User: A phenylalanine on a helix marks the site where an antibody Fv is modelled against its target, an acyl carrier protein from Streptomycetaceae.

The target is: MNIKSRLEKIWAAHLECEDDFQSSDFFDCGGTSVTAVHLAADIQEEFGVEIDALEVVTHGDFLLLVNLIAERVAADSEGGH

The starting Fv, numbered sequentially along each chain, is: VH: QVQLVQSGAEVKKPGSSVKVSCKASGGRLRGYPVSWVRQAPGQGLEWMGWIIAVLGKTNYAQKFQGRVIITADESSNTAYMELNSLKSEDTAVYYCAKKGVAYDYEDNTKHRVGFGIWGQGTMVTVSS VL: DIVLTQTPLSLPVSLGDQASISCRSSQSLLDKYGINYLHWYLQKPGQSPKLLIYKASNRFSGVPDRFSGSGSGTDFTLKISRVEAEDLGVYFCSQDLNFDAITFGAGTKLELK

In silico complex, binder last:
Amino acid sequence: MNIKSRLEKIWAAHLECEDDFQSSDFFDCGGTSVTAVHLAADIQEEFGVEIDALEVVTHGDFLLLVNLIAERVAADSEGGH
Amino acid sequence: QVQLVQSGAEVKKPGSSVKVSCKASGGRLRGYPVSWVRQAPGQGLEWMGWIIAVLGKTNYAQKFQGRVIITADESSNTAYMELNSLKSEDTAVYYCAKKGVAYDYEDNTKHRVGFGIWGQGTMVTVSS
Amino acid sequence: DIVLTQTPLSLPVSLGDQASISCRSSQSLLDKYGINYLHWYLQKPGQSPKLLIYKASNRFSGVPDRFSGSGSGTDFTLKISRVEAEDLGVYFCSQDLNFDAITFGAGTKLELK
Repeated sequence: MNIKSRLEKIWAAHLECEDDFQSSDFFDCGGTSVTAVHLAADIQEEFGVEIDALEVVTHGDFLLLVNLIAERVAADSEGGH
Repeated sequence: QVQLVQSGAEVKKPGSSVKVSCKASGGRLRGYPVSWVRQAPGQGLEWMGWIIAVLGKTNYAQKFQGRVIITADESSNTAYMELNSLKSEDTAVYYCAKKGVAYDYEDNTKHRVGFGIWGQGTMVTVSS
Repeated sequence: DIVLTQTPLSLPVSLGDQASISCRSSQSLLDKYGINYLHWYLQKPGQSPKLLIYKASNRFSGVPDRFSGSGSGTDFTLKISRVEAEDLGVYFCSQDLNFDAITFGAGTKLELK
């Protein structure tokens, strides 16, 4: 299961974005500082990476966040000898 | 495509303040930081601070702490930089800048990059 | 603050020459995820800086392939394979490793002999 589909489930659980959410902004989908904290926590649990609420805010575009997660998952894989 | 347009040049006396505006078009400011960077004539670039407009959260370079105030107005999609207690050494071009985004068509992802979007600059001259 | 030292400060060239510019950082710019937070900009006279290379080696959109970046950690290089007139100006490296203490090199002026 790829990062996009896994993040889609988390995104849909916290945000109200009906249409093409892959081009959606976190705040346009009803995101708040509280939502960012919860989204960050779910991402950390799901993917085993370190991402905080501020990084969710500053990567508040679905595809930017996918890329951030992908970079950090890849680094863990290389480091997890 | 986001564009940043800044207010016009200003001539100021020492001890006064200046407030430069930076209006975004082609995209909303939101959670993407807007930075302010200055360049004295014939000199290098100096980062002053950023704001995350949607949060009103700021971060200032230590050199400017206490003299710079960065604000944003989401309704007008505009960021502002105010520099107080002006001195002759504050004569510079002041830029607003945002980190850019590179789209990867192969992976259908976006990458955050360096400062890919710059305003045109605002010359502030401080002279007695 | 992280200090970036560029060499040379002035680089006279003829059109068609290869050019090479160095940027050395006082601290490693490589984060724990293997990303180098070093970027290159060109500023032409009377213009705002323009992003050329991000994260050490990636060309930004619209940047010709004669520009390349390399290096990691503390030592980075920008190369121009064949200098054209439109490439003249001042080149800056910049780092944003920690988000809150962004710094720039002093610049390298690429100018005609």

How should I read the results?

Model: The structures and binding effects are all model predictions, so experiments might show something different.

User: The first mutant changes heavy-chain Arg30 to Trp. The arginine lies against target Phe27 and forms salt bridges with Asp25 and Asp28. Is the prediction stronger binder, weaker binder or no change?

Model: A far weaker binder, with no reliable placement. This acidic patch probably favors a positive charge, which tryptophan lacks.

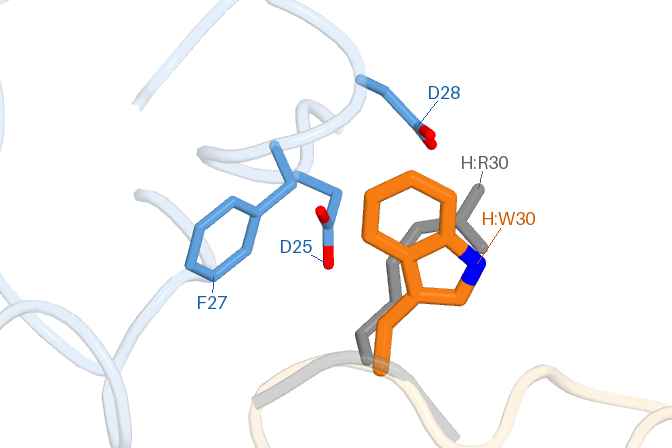
Heavy-chain Arg30 (gray) to Trp (orange), with target Asp25, Phe27 and Asp28 in blue. The close-ups each come from a single predicted structure, whose polar contacts are dashed; the description keeps to bonds found in a majority of the models.

User: Heavy-chain Leu55 rests on target Val57. Is the Leu55 to Pro mutant predicted to bind less well than the working design?

Model: Yes, less well. Its pose is uncertain, but proline may shorten the hydrophobic reach or distort the loop.

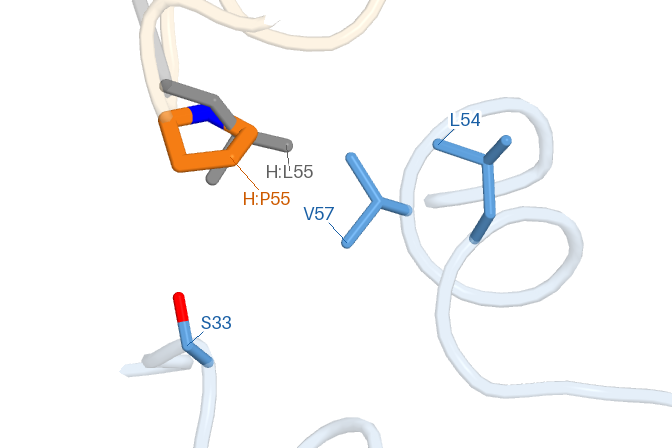
Heavy-chain Leu55 to Pro, with target Leu54 and Val57.

User: Take heavy-chain Tyr103 to Asn with light-chain Lys55 to Val. The tyrosine grazes target Leu63, and the lysine pairs with target Glu71. Which ranks higher, mutant or working design?

Model: The working design is predicted to bind more strongly. The mutant has no dependable pose. Removing the salt bridge may hurt, though the edits cannot be separated.

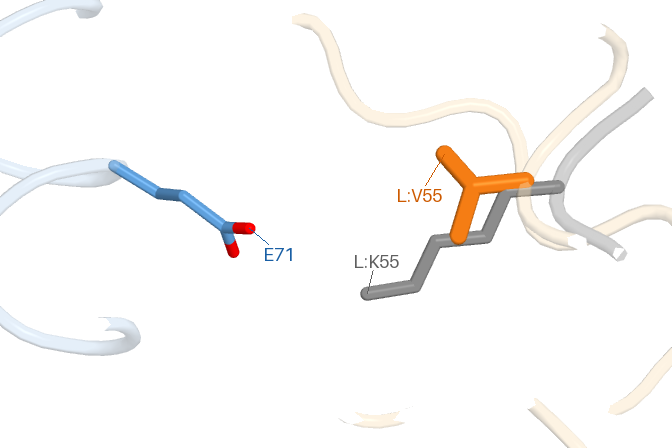
Light-chain Lys55 to Val, with target Glu71.

User: Heavy-chain Gly31 skims target Phe27, Val57 and Thr58. Is Gly31 to Leu better, worse or the same?

Model: Far worse in predicted binding, with no trustworthy pose. There may be no room for a side chain, or the loop may need glycine's flexibility.

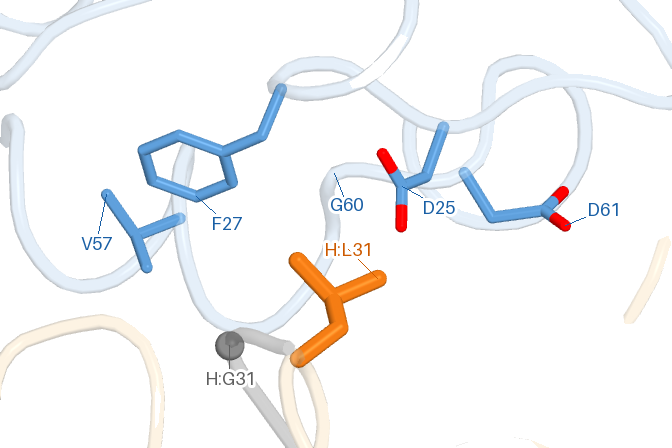
Heavy-chain Gly31 to Leu, with target Phe27 and Val57.

User: Heavy-chain Thr109 brushes target Lys4, Leu63, Val66 and Asn67. Would Thr109 to Val lose grip?

Model: No, its predicted grip tightens, and it becomes the working design. Valine settles against target Val66 and Asn67, while heavy-chain Lys110 gains a backbone-to-backbone hydrogen bond with target Leu63. A methyl in place of the hydroxyl probably suits this partly nonpolar surface.

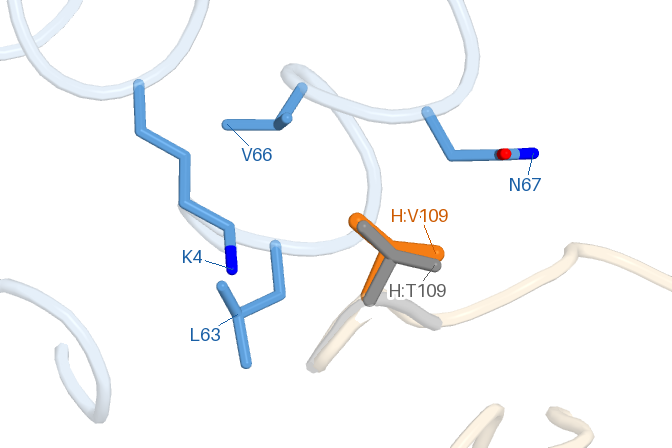
Heavy-chain Thr109 to Val, with target Leu63, Val66 and Asn67.

User: Light-chain Tyr33 leans on target Arg72 and Ala75. Sort Tyr33 to His: stronger, weaker or unchanged?

Model: Weaker, as modelled. Histidine keeps both contacts and adds a hydrogen bond to target Arg72, so the contacts alone don't explain the drop. The larger ring may simply fit better.

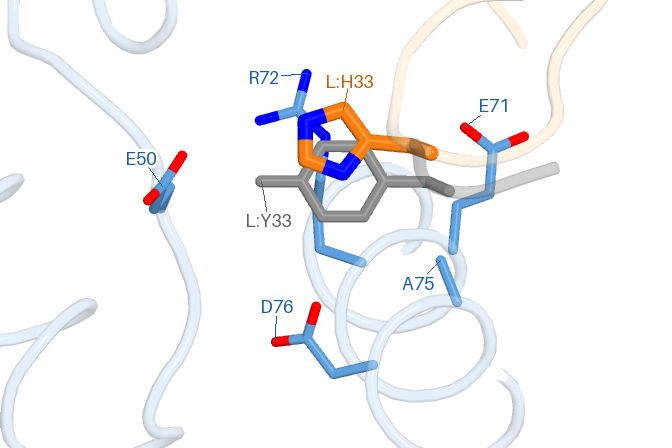
Light-chain Tyr33 to His, with target Arg72 and Ala75.

User: Now change that light-chain Tyr33 to Arg, and heavy-chain Asn108 to Lys. The asparagine's backbone hydrogen-bonds to target Lys4. Is this mutant expected to bind less well?

Model: Yes, far less well. The backbone bond survives and the arginine meets target Glu71 and Ala75, but it sits near target Arg72. Light-chain Lys32 also loses its salt bridge to target Glu50. Charge repulsion is plausible, though either edit could contribute.

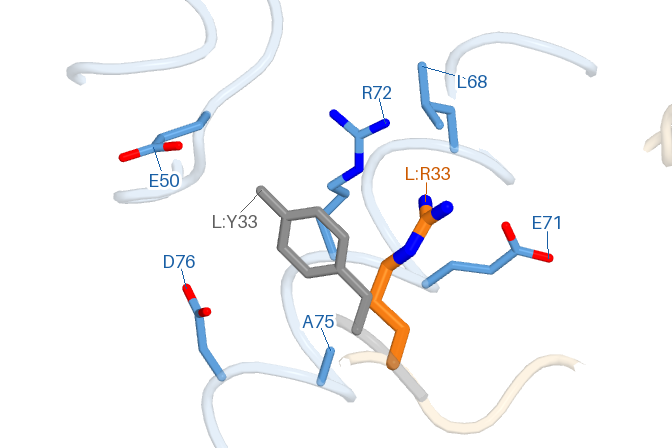
Light-chain Tyr33 to Arg, with target Glu50, Glu71, Arg72 and Ala75.

User: Heavy-chain Tyr103 and light-chain Phe99 only graze target Leu63 and Leu54, respectively. How does Tyr103 to Met plus Phe99 to Leu rank against the working design?

Model: The working design has the stronger computed binding. Methionine still grazes target Leu63, while the new leucine finds no lasting partner. Such faint contacts explain little.

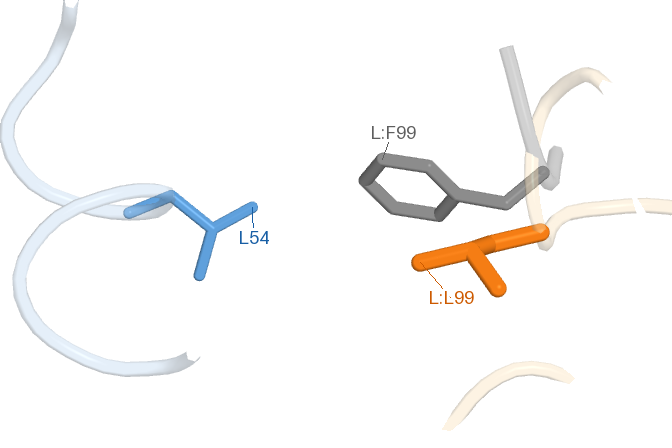
Light-chain Phe99 to Leu, with target Leu54.

User: Consider heavy-chain Asn108 to Asp with Val109 to Pro. The asparagine's backbone holds target Lys4, and the valine meets target Val66 and Asn67. Better, worse or the same?

Model: Far worse by prediction, and the pose is unresolved. Proline might bend the loop away from those contacts, but the aspartate may share the blame.

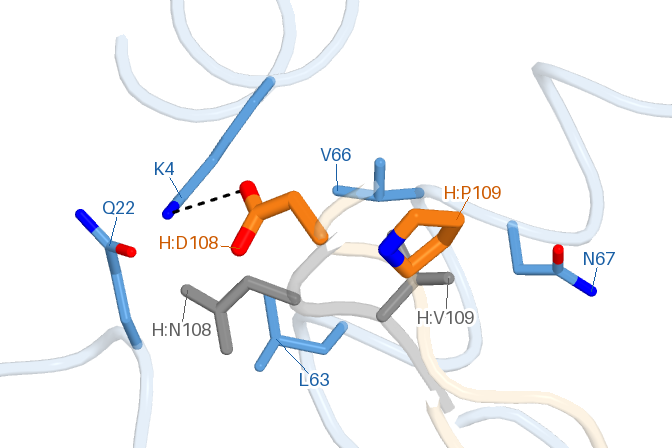
Heavy-chain Asn108 to Asp and Val109 to Pro, with target Lys4, Val66 and Asn67.

User: Heavy-chain Arg112 hydrogen-bonds to the backbone of target Thr58 and lies against target Leu64. Would Arg112 to Leu loosen the grip?

Model: No, the modelled grip tightens, and the edit is kept. Leucine nestles against target His59 and Leu64. Heavy-chain Tyr32 gains hydrogen bonds to target Asp25 and the Asp61 backbone, while heavy-chain Val101 eases off target Leu64. A compact nonpolar side chain seems to fit this spot better.

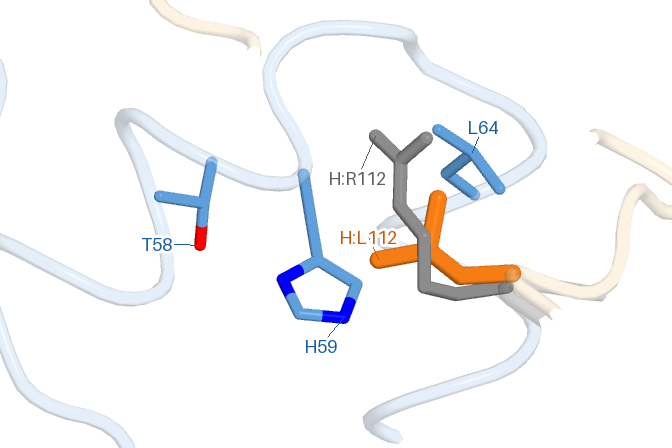
Heavy-chain Arg112 to Leu, with target Thr58, His59 and Leu64.

User: Heavy-chain Lys110 runs along target Leu63 and Leu64 and forms a salt bridge with Asp61. Is Lys110 to Ala stronger, weaker or unchanged?

Model: Predicted weaker. Alanine keeps the leucine contacts but loses the salt bridge. Heavy-chain Asp107 and Val109 also release target Lys4 and Val66, respectively. New contacts from heavy-chain Val101 and Tyr103 apparently cannot compensate.

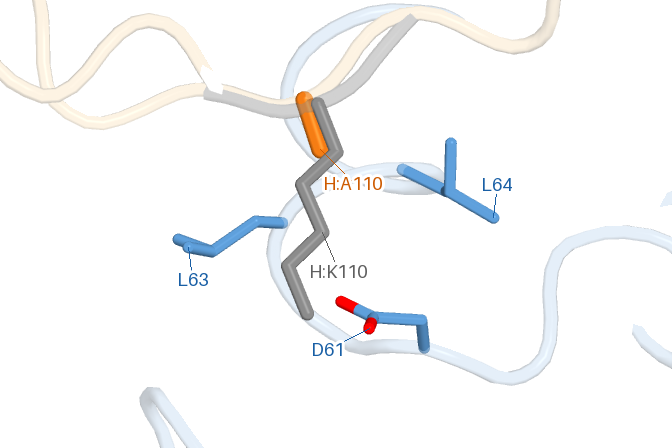
Heavy-chain Lys110 to Ala, with target Asp61, Leu63 and Leu64.

User: Heavy-chain Val101 now just brushes target Leu64. Does Val101 to Thr bind less well?

Model: No, about as well in the prediction, so valine stays. Threonine sits against target Leu64 and heavy-chain Asn108 gains packing with target Lys4, without evident benefit.

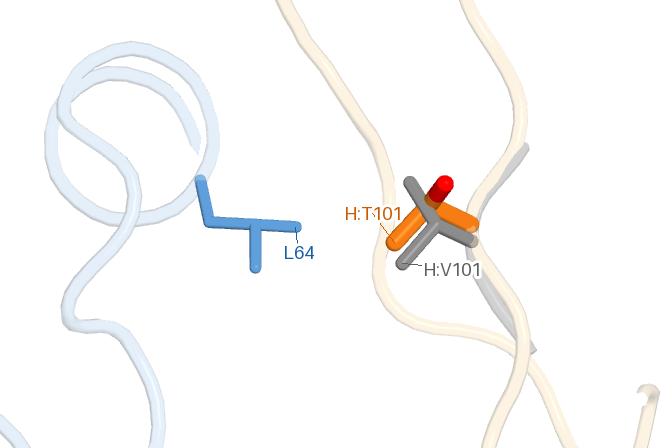
Heavy-chain Val101 to Thr, with target Leu64.

User: Rank heavy-chain Tyr32 to Arg plus Val113 to Thr against the working design. The tyrosine contacts target Thr58 and hydrogen-bonds to Asp25 and the Asp61 backbone. The valine has no stable target contact.

Model: The mutant is predicted stronger, and both edits carry forward. Arginine only skims target Thr58, and the new threonine makes no lasting contact. Heavy-chain Val101 and light-chain Phe99 regain packing with target Leu64 and Thr58, respectively. That may outweigh the lost hydrogen bonds, but neither edit can be credited alone.

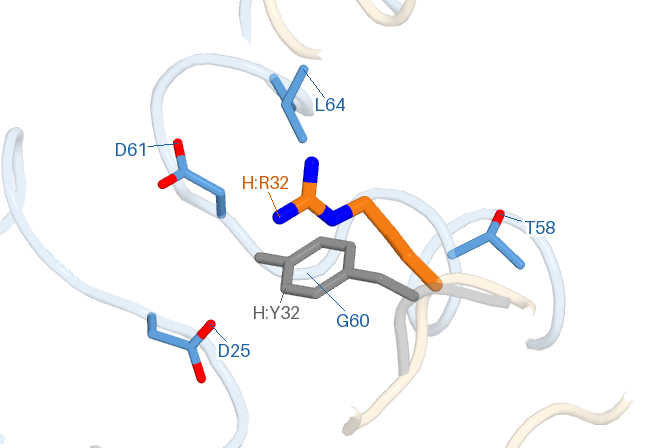
Heavy-chain Tyr32 to Arg, with target Asp25, Thr58 and Asp61.

User: Would heavy-chain Asp107 to Arg with light-chain Tyr33 to Leu lose grip? The aspartate's backbone bonds to target Lys4, and the tyrosine rests on target Arg72 and Ala75.

Model: Yes, the computed grip loosens greatly. Arginine keeps the backbone bond and adds a hydrogen bond to target Asn67, while leucine meets target Glu71, Arg72 and Ala75. However, light-chain Lys32 and Ile35 lose target Glu50 and Glu71, and heavy-chain Val101 loses target Leu64. Those losses may matter, whichever edit causes them.

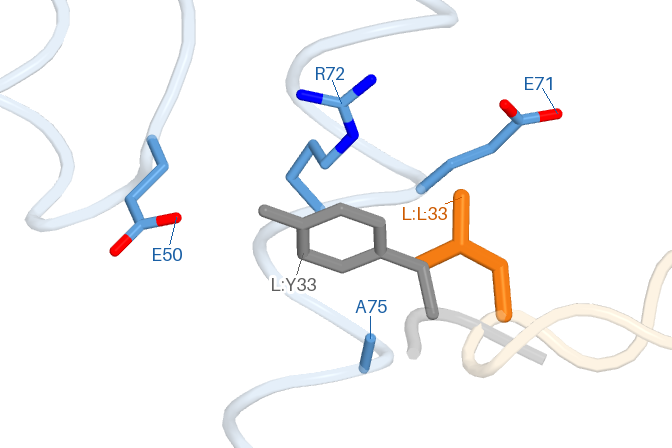
Light-chain Tyr33 to Leu, with target Glu50, Glu71, Arg72 and Ala75.

User: Heavy-chain Val109 still sits against target Val66 and Asn67. Is Val109 to Ala better, worse or the same?

Model: Worse in predicted binding. Alanine scarcely reaches target Asn67, and the loop loses its backbone bonds to target Lys4 and Leu63 and some packing with Leu64. Valine's branched, nonpolar bulk probably braces it.

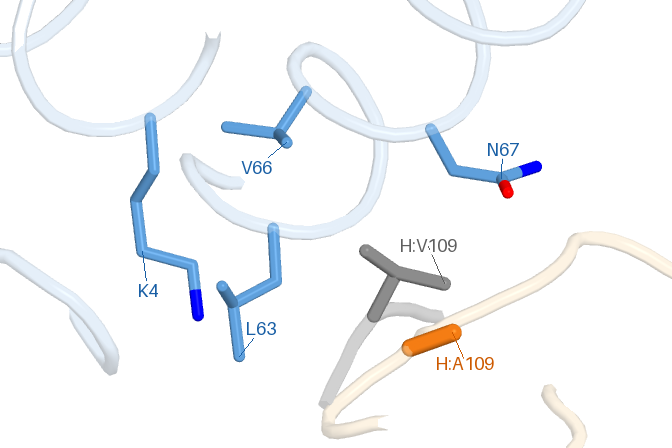
Heavy-chain Val109 to Ala, with target Lys4, Leu63, Val66 and Asn67.

User: Which design comes out best overall?

Model: The one carrying heavy-chain Tyr32 to Arg, Thr109 to Val, Arg112 to Leu and Val113 to Thr. It is predicted to bind far better than the start, with a confidently modelled interface.

Its sequence is: VH: QVQLVQSGAEVKKPGSSVKVSCKASGGRLRGRPVSWVRQAPGQGLEWMGWIIAVLGKTNYAQKFQGRVIITADESSNTAYMELNSLKSEDTAVYYCAKKGVAYDYEDNVKHLTGFGIWGQGTMVTVSS VL: DIVLTQTPLSLPVSLGDQASISCRSSQSLLDKYGINYLHWYLQKPGQSPKLLIYKASNRFSGVPDRFSGSGSGTDFTLKISRVEAEDLGVYFCSQDLNFDAITFGAGTKLELK

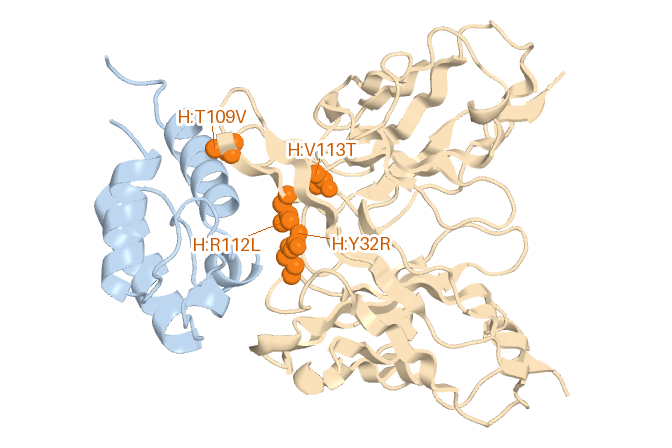
The final complex, with the target pale blue, the Fv pale orange and the changed side chains as orange spheres.

User: What does this target want from a binder?

Model: The predictions favor mid-sized nonpolar side chains on the heavy chain: Val109, Leu112, Leu55 and Val54 meet target Val66, His59, Val57 and Phe27, respectively. They also favor positive charges facing the target's acids, with heavy-chain Arg30 and Lys110 at target Asp28 and Asp61, and light-chain Lys32 and Lys55 at target Glu50 and Glu71. Backbone hydrogen bonds tie the long heavy-chain loop to target Lys4 and Leu63.

They favor keeping heavy-chain Gly31 small and light-chain Tyr33 a tyrosine. They lean against proline at the loop positions tried and, less certainly, a positive charge beside target Arg72. An added hydrogen bond is no guarantee of better predicted binding.